# Mutating a minibinder against the Replication protein A 14 kDa subunit

The target was the Replication protein A 14 kDa subunit from Blattodea.

Target sequence: MEEHVIEPRVRVNGGALARHMGRPVSIMGTVLNTHPNGISVELKTTDNQVVTVRMQEPFQEPLSGLVEFHGTVQGKNTVSSDFYLSFPPEFTNNFG

Starting binder sequence: SDLLKISMFRDLAYYALDKRESEKAVKNYYKFFIKYFGITSKKVLRKLKNIYNLTIKLLKEQQQ

Structure prediction before any mutation:
Amino acid sequence: MEEHVIEPRVRVNGGALARHMGRPVSIMGTVLNTHPNGISVELKTTDNQVVTVRMQEPFQEPLSGLVEFHGTVQGKNTVSSDFYLSFPPEFTNNFG
Amino acid sequence: SDLLKISMFRDLAYYALDKRESEKAVKNYYKFFIKYFGITSKKVLRKLKNIYNLTIKLLKEQQQ
Repeated sequence: MEEHVIEPRVRVNGGALARHMGRPVSIMGTVLNTHPNGISVELKTTDNQVVTVRMQEPFQEPLSGLVEFHGTVQGKNTVSSDFYLSFPPEFTNNFG
Repeated sequence: SDLLKISMFRDLAYYALDKRESEKAVKNYYKFFIKYFGITSKKVLRKLKNIYNLTIKLLKEQQQ
């Protein structure tokens, strides 16, 4: 059997991070704040927790609105991320 | 890729359920997602419809 089986990425909210220490996760939320250097992002999760996302490489575009991060849990409220998906701004607005 | 788009919509559906979005909002997400990403593959459209229908069902159960 191959030793290269990729561990499944678990979808989590902010409250679940401590249970997944060191594990690959996916987390969605709305961006509250970004650092100008493109590394640090503060994310408001579905359970109203504030999670710090530390990008492994600077993001190439301004991040705002609904964003999904893929990464590894680094602390009870911190994720080290190597991949993100920005959703169009219409997904953060009620269409009516 | 098509797999990424299906995964993105599934994650959006999870978000909507966690936030307890209205059925109208989820319908708008579904319609806009297809239009925005220009999805025309019948196989992909079927998978998105299945996710949408399940999401609507679960939202209705949350409101009861």

All structures and binding effects described here were computed predictions, not measurements.

1. The first design carried L12E, in the binder's first helix, where Leu12 rested against the target's Phe87 and Phe91. The mutation was predicted to weaken binding greatly. The binder could no longer be placed reliably, probably because a charged carboxylate is costly to bury against aromatic rings. The starting sequence remained the incumbent, the best design so far.

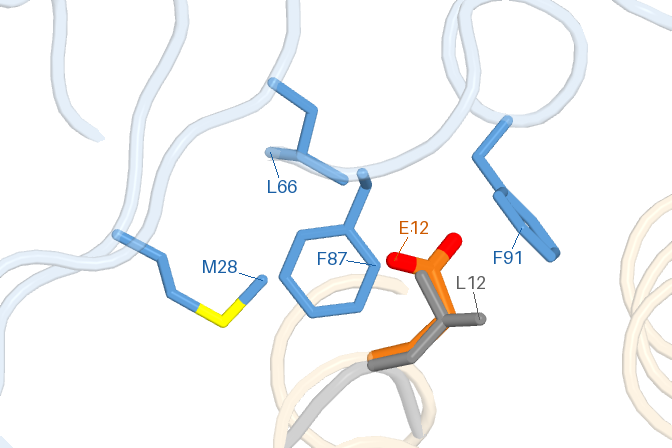
L12E laid onto the starting pose, with the old side chain in gray, the new one in orange, and target residues Met28, Leu66, Phe87 and Phe91 in blue. Here and below, any dashes link polar atoms that lie close in one sampled model; the description keeps to bonds found in a majority of the models.

2. Y15F removed the hydroxyl from Tyr15, a first-helix residue touching the target's Met28, Thr46 and Leu66. This design was predicted to bind worse. Its position on the target was uncertain. The hydroxyl may suit the partly polar surroundings of Thr46, although no hydrogen bond had been identified for it.

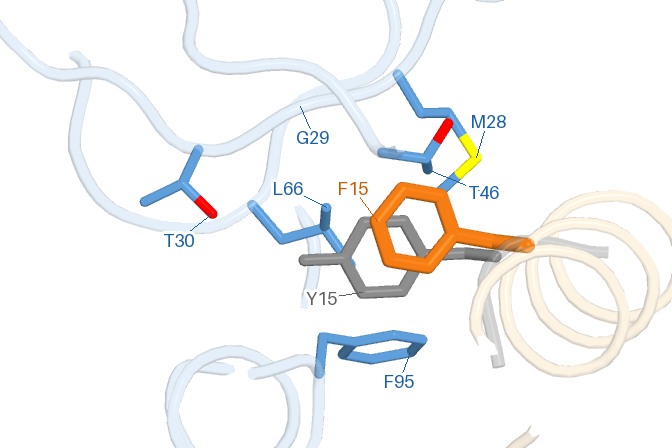
Y15F beside target residues Met28, Thr46, Leu66 and Phe95.

3. K19M replaced a first-helix lysine that lay against the target's Thr46. The change was computed to be favorable and entered the incumbent. Met19 kept that contact, while the binder's Tyr29 gained one with target Phe95 and its Asp18 lost a hydrogen bond to Thr46. An uncharged chain may sit more comfortably against threonine's methyl group.

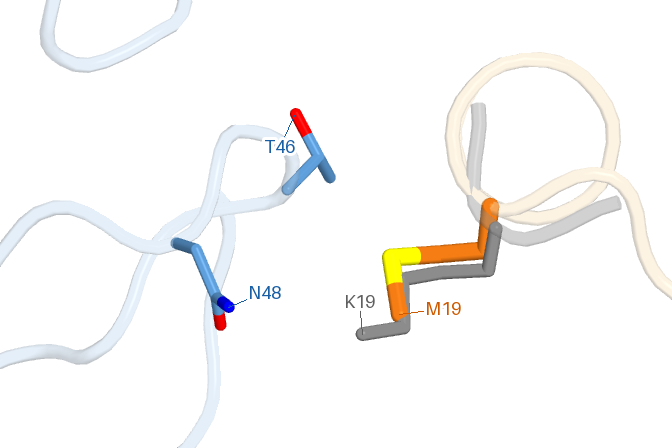
K19M with target residues Thr46 and Asn48.

4. In the second helix, F32A removed a ring that touched the target's Glu90 and Phe91. Predicted binding was essentially unchanged, and the incumbent kept Phe32. Alanine reached both partners, suggesting that the ring added little, though the binder's Tyr29 lost contact with target Phe95.

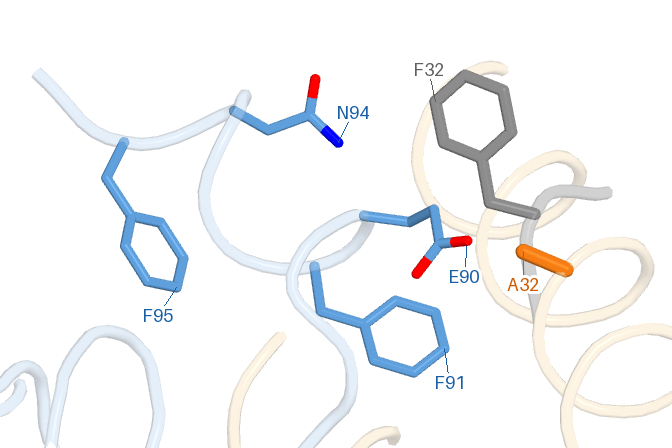
F32A near target residues Glu90, Phe91, Asn94 and Phe95.

5. K24E/Y29M changed two second-helix residues: Lys24 had no lasting target contact, and Tyr29 met the target's Phe91 and Phe95. The pair was predicted to strengthen binding greatly and was carried forward. Met29 kept both partners, and Glu24 stayed free. The binder's Ala16 now reached target Phe95, its Ala25 met Asn94, and its Glu21 hydrogen-bonded to the Gly96 backbone, while its Leu4 left Leu85. Flexible methionine may have let the target's C-terminal tail settle closer, but neither mutation was tested alone.

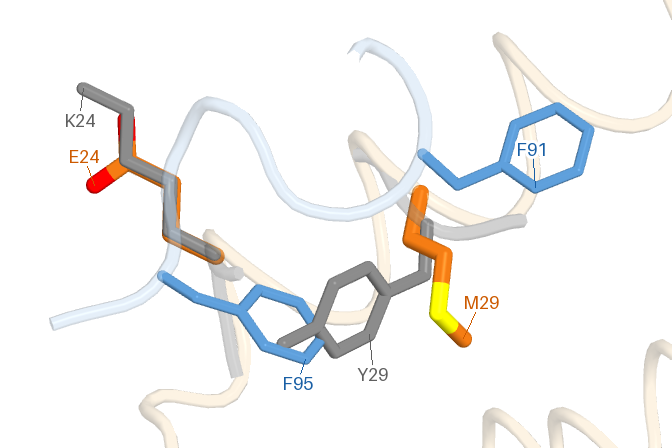
K24E/Y29M with target residues Phe91 and Phe95.

6. Y15S shortened the tyrosine that now touched the target's Met28, Thr46, Leu66 and Phe95. By the model, this design was much less likely to bind. No dependable arrangement of the complex emerged. Taken with Y15F, this suggested that both the ring and its hydroxyl mattered, and that a hydroxyl on a short chain was no substitute.

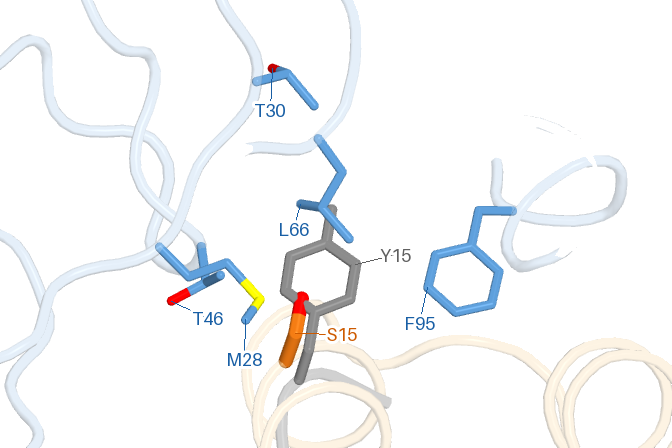
Y15S among target residues Met28, Thr46, Leu66 and Phe95.

7. E21D trimmed one methylene from Glu21, a binder loop residue that lay against target Phe95 and hydrogen-bonded to the Gly96 backbone. It was predicted to impair binding severely. Asp21 only grazed those residues, the binder's Ala25 and Asn28 lost target Asn94, and Ala25 also lost Phe95. With charge conserved, shorter reach was the likely cause.

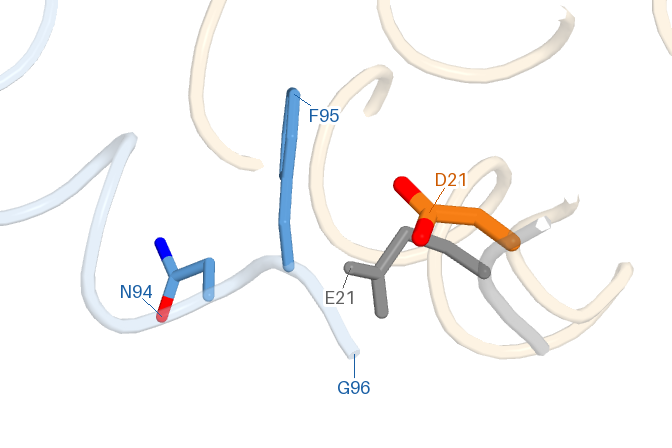
E21D beside target residues Asn94, Phe95 and Gly96.

8. A25L enlarged a second-helix alanine that sat against the target's Asn94 and Phe95. The mutation was computed to be strongly unfavorable. Leucine touched the same residues, so the contacts did not explain the result, though its branched chain may have fitted awkwardly so near the tail.

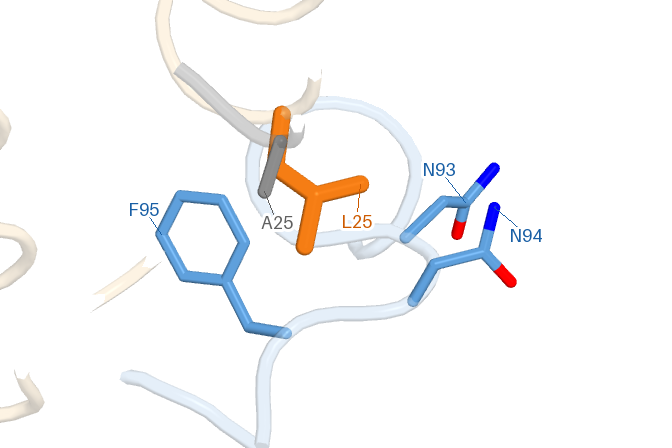
A25L with target residues Asn93, Asn94 and Phe95.

9. D11E/L12I altered neighbors in the first helix. Asp11 formed a salt bridge with target Arg11 and lay against the like-charged Glu68, while Leu12 touched target Phe87 and Phe91. The design was predicted to bind worse. Glu11 kept both the attraction and the repulsion, and Ile12 added contacts with target Leu66 and Thr92. Isoleucine's lower helix propensity might have contributed, but the two mutations could not be separated.

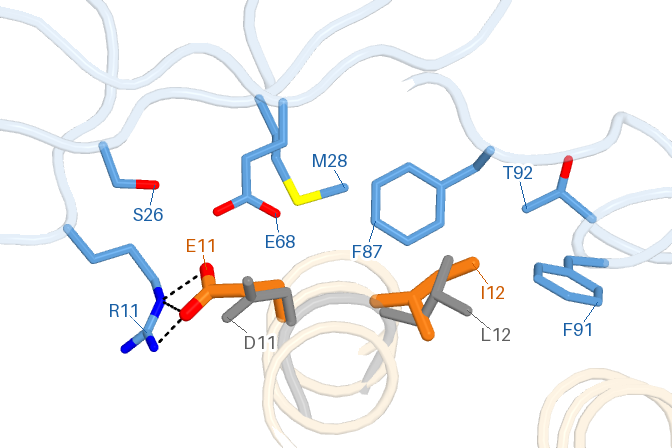
D11E/L12I with target residues Arg11, Glu68, Phe87, Phe91 and Thr92.

10. D18G/E21Y replaced the first-helix Asp18, which touched target Thr46, and the loop glutamate that held target Phe95 and Gly96. Together they were predicted to weaken binding sharply. The binder shifted, Gly18 scarcely met Thr46, and Tyr21 hydrogen-bonded to the target backbone at Phe91 and Asn93. The binder's Ala16, Ala25 and Asn28 lost tail contacts, and its Arg10 approached the like-charged target Arg11. Either a helix loosened by glycine or a bulky ring in the loop could have disturbed the fit.

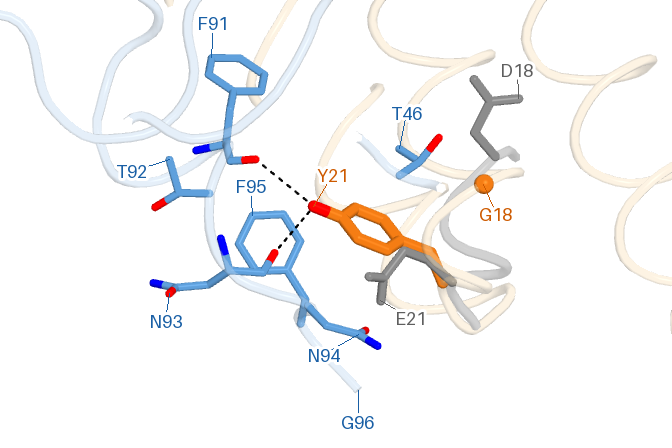
D18G/E21Y with target residues Thr46 and Phe91 through Gly96.

11. D18H/E21Q removed the negative charges from the same two residues, which faced target Thr46 and the end of the tail, respectively. The model made this design far less likely to bind. His18 and Gln21 preserved the contacts, including the hydrogen bond to target Gly96, leaving no clear structural explanation. Charge at one or both positions may have mattered.

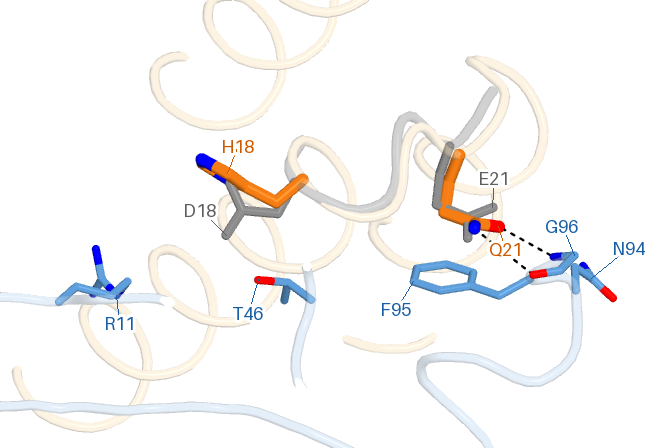
D18H/E21Q near target residues Arg11, Thr46, Phe95 and Gly96.

12. A25H put a polar ring in place of the methyl group beside target Asn94 and Phe95. It was computed to be unfavorable, though less so than leucine. His25 kept both contacts and hydrogen-bonded to the Asn94 backbone. The binder's Asn28 lost Asn94, and its Tyr15 gained target Thr92. The new bond perhaps repaid part of the cost of extra bulk.

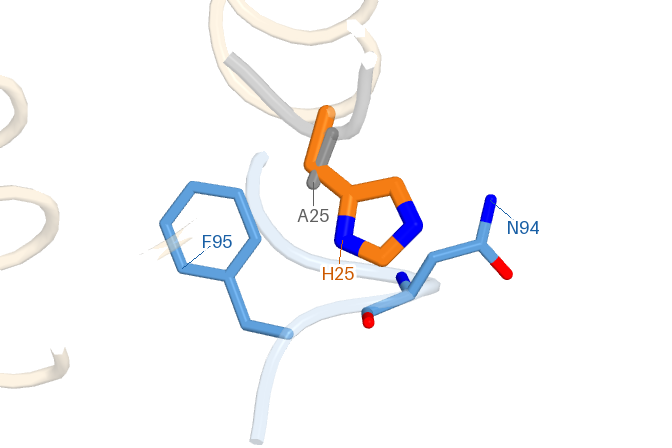
A25H beside target residues Asn94 and Phe95.

13. F32A was tried again, now alongside K24E/Y29M, with Phe32 still touching the target's Glu90 and Phe91. It was predicted to improve binding greatly, and this design became the incumbent. Ala32 touched only Phe91, which did not by itself explain the gain. Removing the ring may have helped only once position 29, about a helical turn away, had changed and the tail was more closely held.

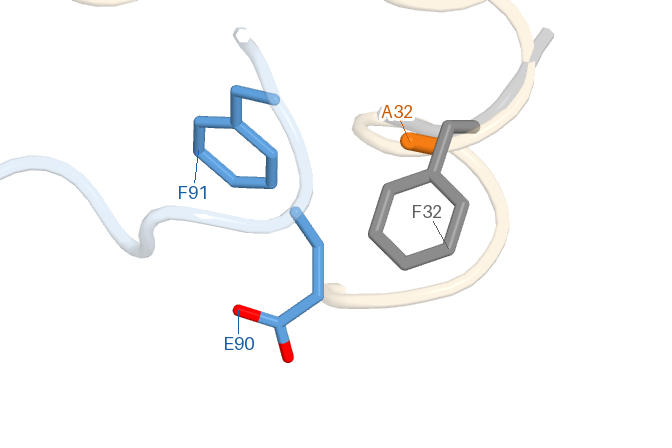
F32A with target residues Glu90 and Phe91.

14. A32E introduced a charge where that alanine met target Phe91. Predicted binding stayed about level, so alanine was retained. Glu32 touched both Glu90 and Phe91 on the target. Unlike a rigid ring, its flexible chain could presumably adapt, leaving the charge in water.

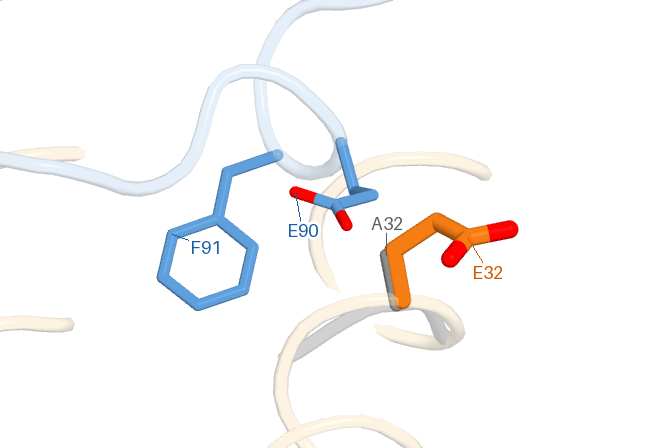
A32E beside target residues Glu90 and Phe91.

15. M19L/Y36E changed Met19, which touched target Thr46, and the second-helix Tyr36, which lay on target Pro88 and Phe91. The pair was computed to be roughly neutral and was not kept. Leu19 added target Phe95, while Glu36 touched Phe91 and the like-charged Glu90. The binder's Leu4 also replaced its Met8 against target Leu85. Both mutations may have been tolerated, or a gain may have masked a loss.

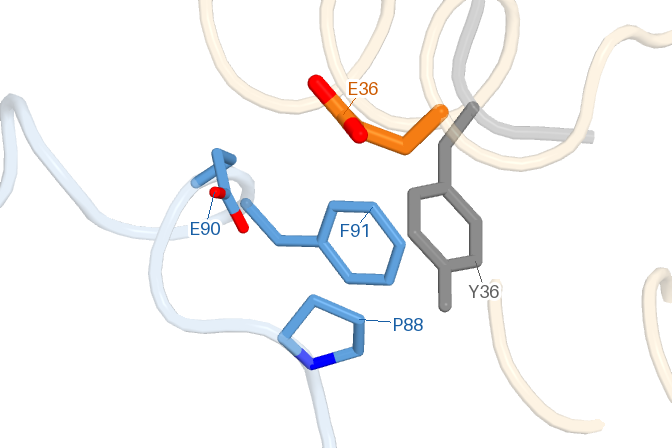
Y36E with target residues Pro88, Glu90 and Phe91.

16. K49E reversed the charge of a third-helix lysine with no persistent target contact. The design was predicted to bind about as well as the incumbent, which stayed in place. Glu49 was also clear of the interface, the likely reason its charge mattered little.

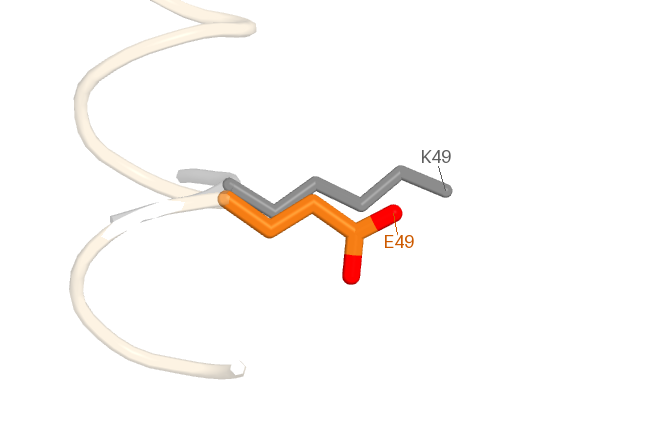
K49E, with no target residue close enough to be shown.

17. M8G removed a first-helix side chain that spanned the target's Leu85 and Phe87. It was predicted to impair binding substantially. Gly8 only brushed Phe87, probably leaving a hydrophobic patch uncovered, and glycine may also have destabilized the helix.

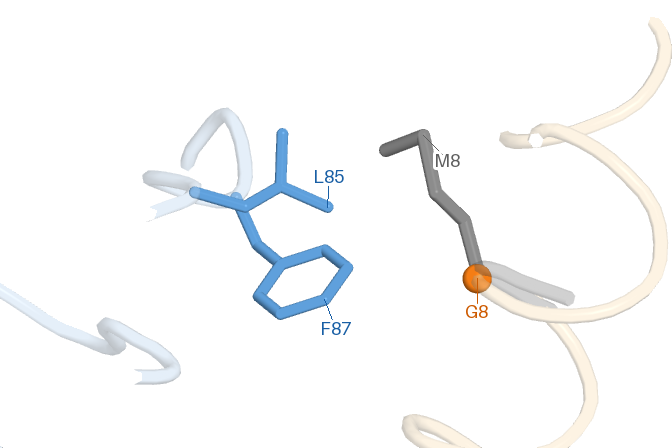
M8G near target residues Leu85 and Phe87.

The best overall was design 13, which carried K19M/K24E/Y29M/F32A and was predicted to bind far better than the starting binder.

Final sequence: SDLLKISMFRDLAYYALDMRESEEAVKNMYKAFIKYFGITSKKVLRKLKNIYNLTIKLLKEQQQ

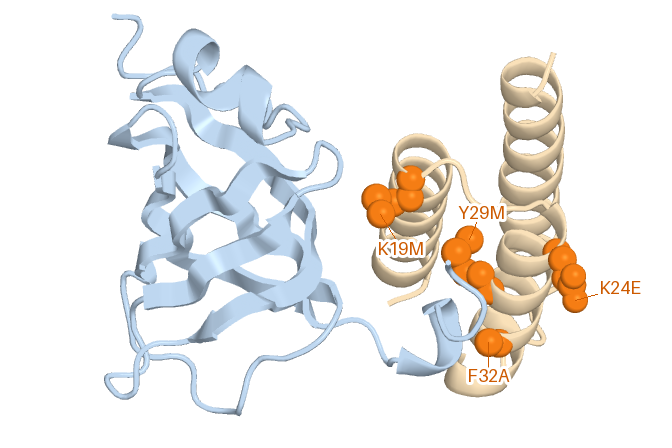
The final complex, with the target in pale blue, the binder in pale orange, and side chains that differ from the start as orange spheres.

Against this target, the predictions favored a hydrophobic binder face, with Met8 and Leu12 covering the target's Leu85, Phe87 and Phe91, and a complete tyrosine at position 15 against the target's Met28, Thr46, Leu66 and Phe95. Methionine was preferred to lysine at binder position 19. On the second helix, they favored Met29 (tested only with Glu24) and, in that setting, alanine or glutamate over phenylalanine at position 32. The binder's Phe33, Tyr36 and Phe37 completed the surface around target Phe91, though none was varied alone.

For the target's tail, the predictions favored glutamate at binder position 21, long enough to reach the Gly96 backbone, and a small alanine at position 25. They argued against shortening Glu21, enlarging Ala25, stripping the side chain from Met8, removing either the ring or the hydroxyl of Tyr15, and burying a negative charge at position 12.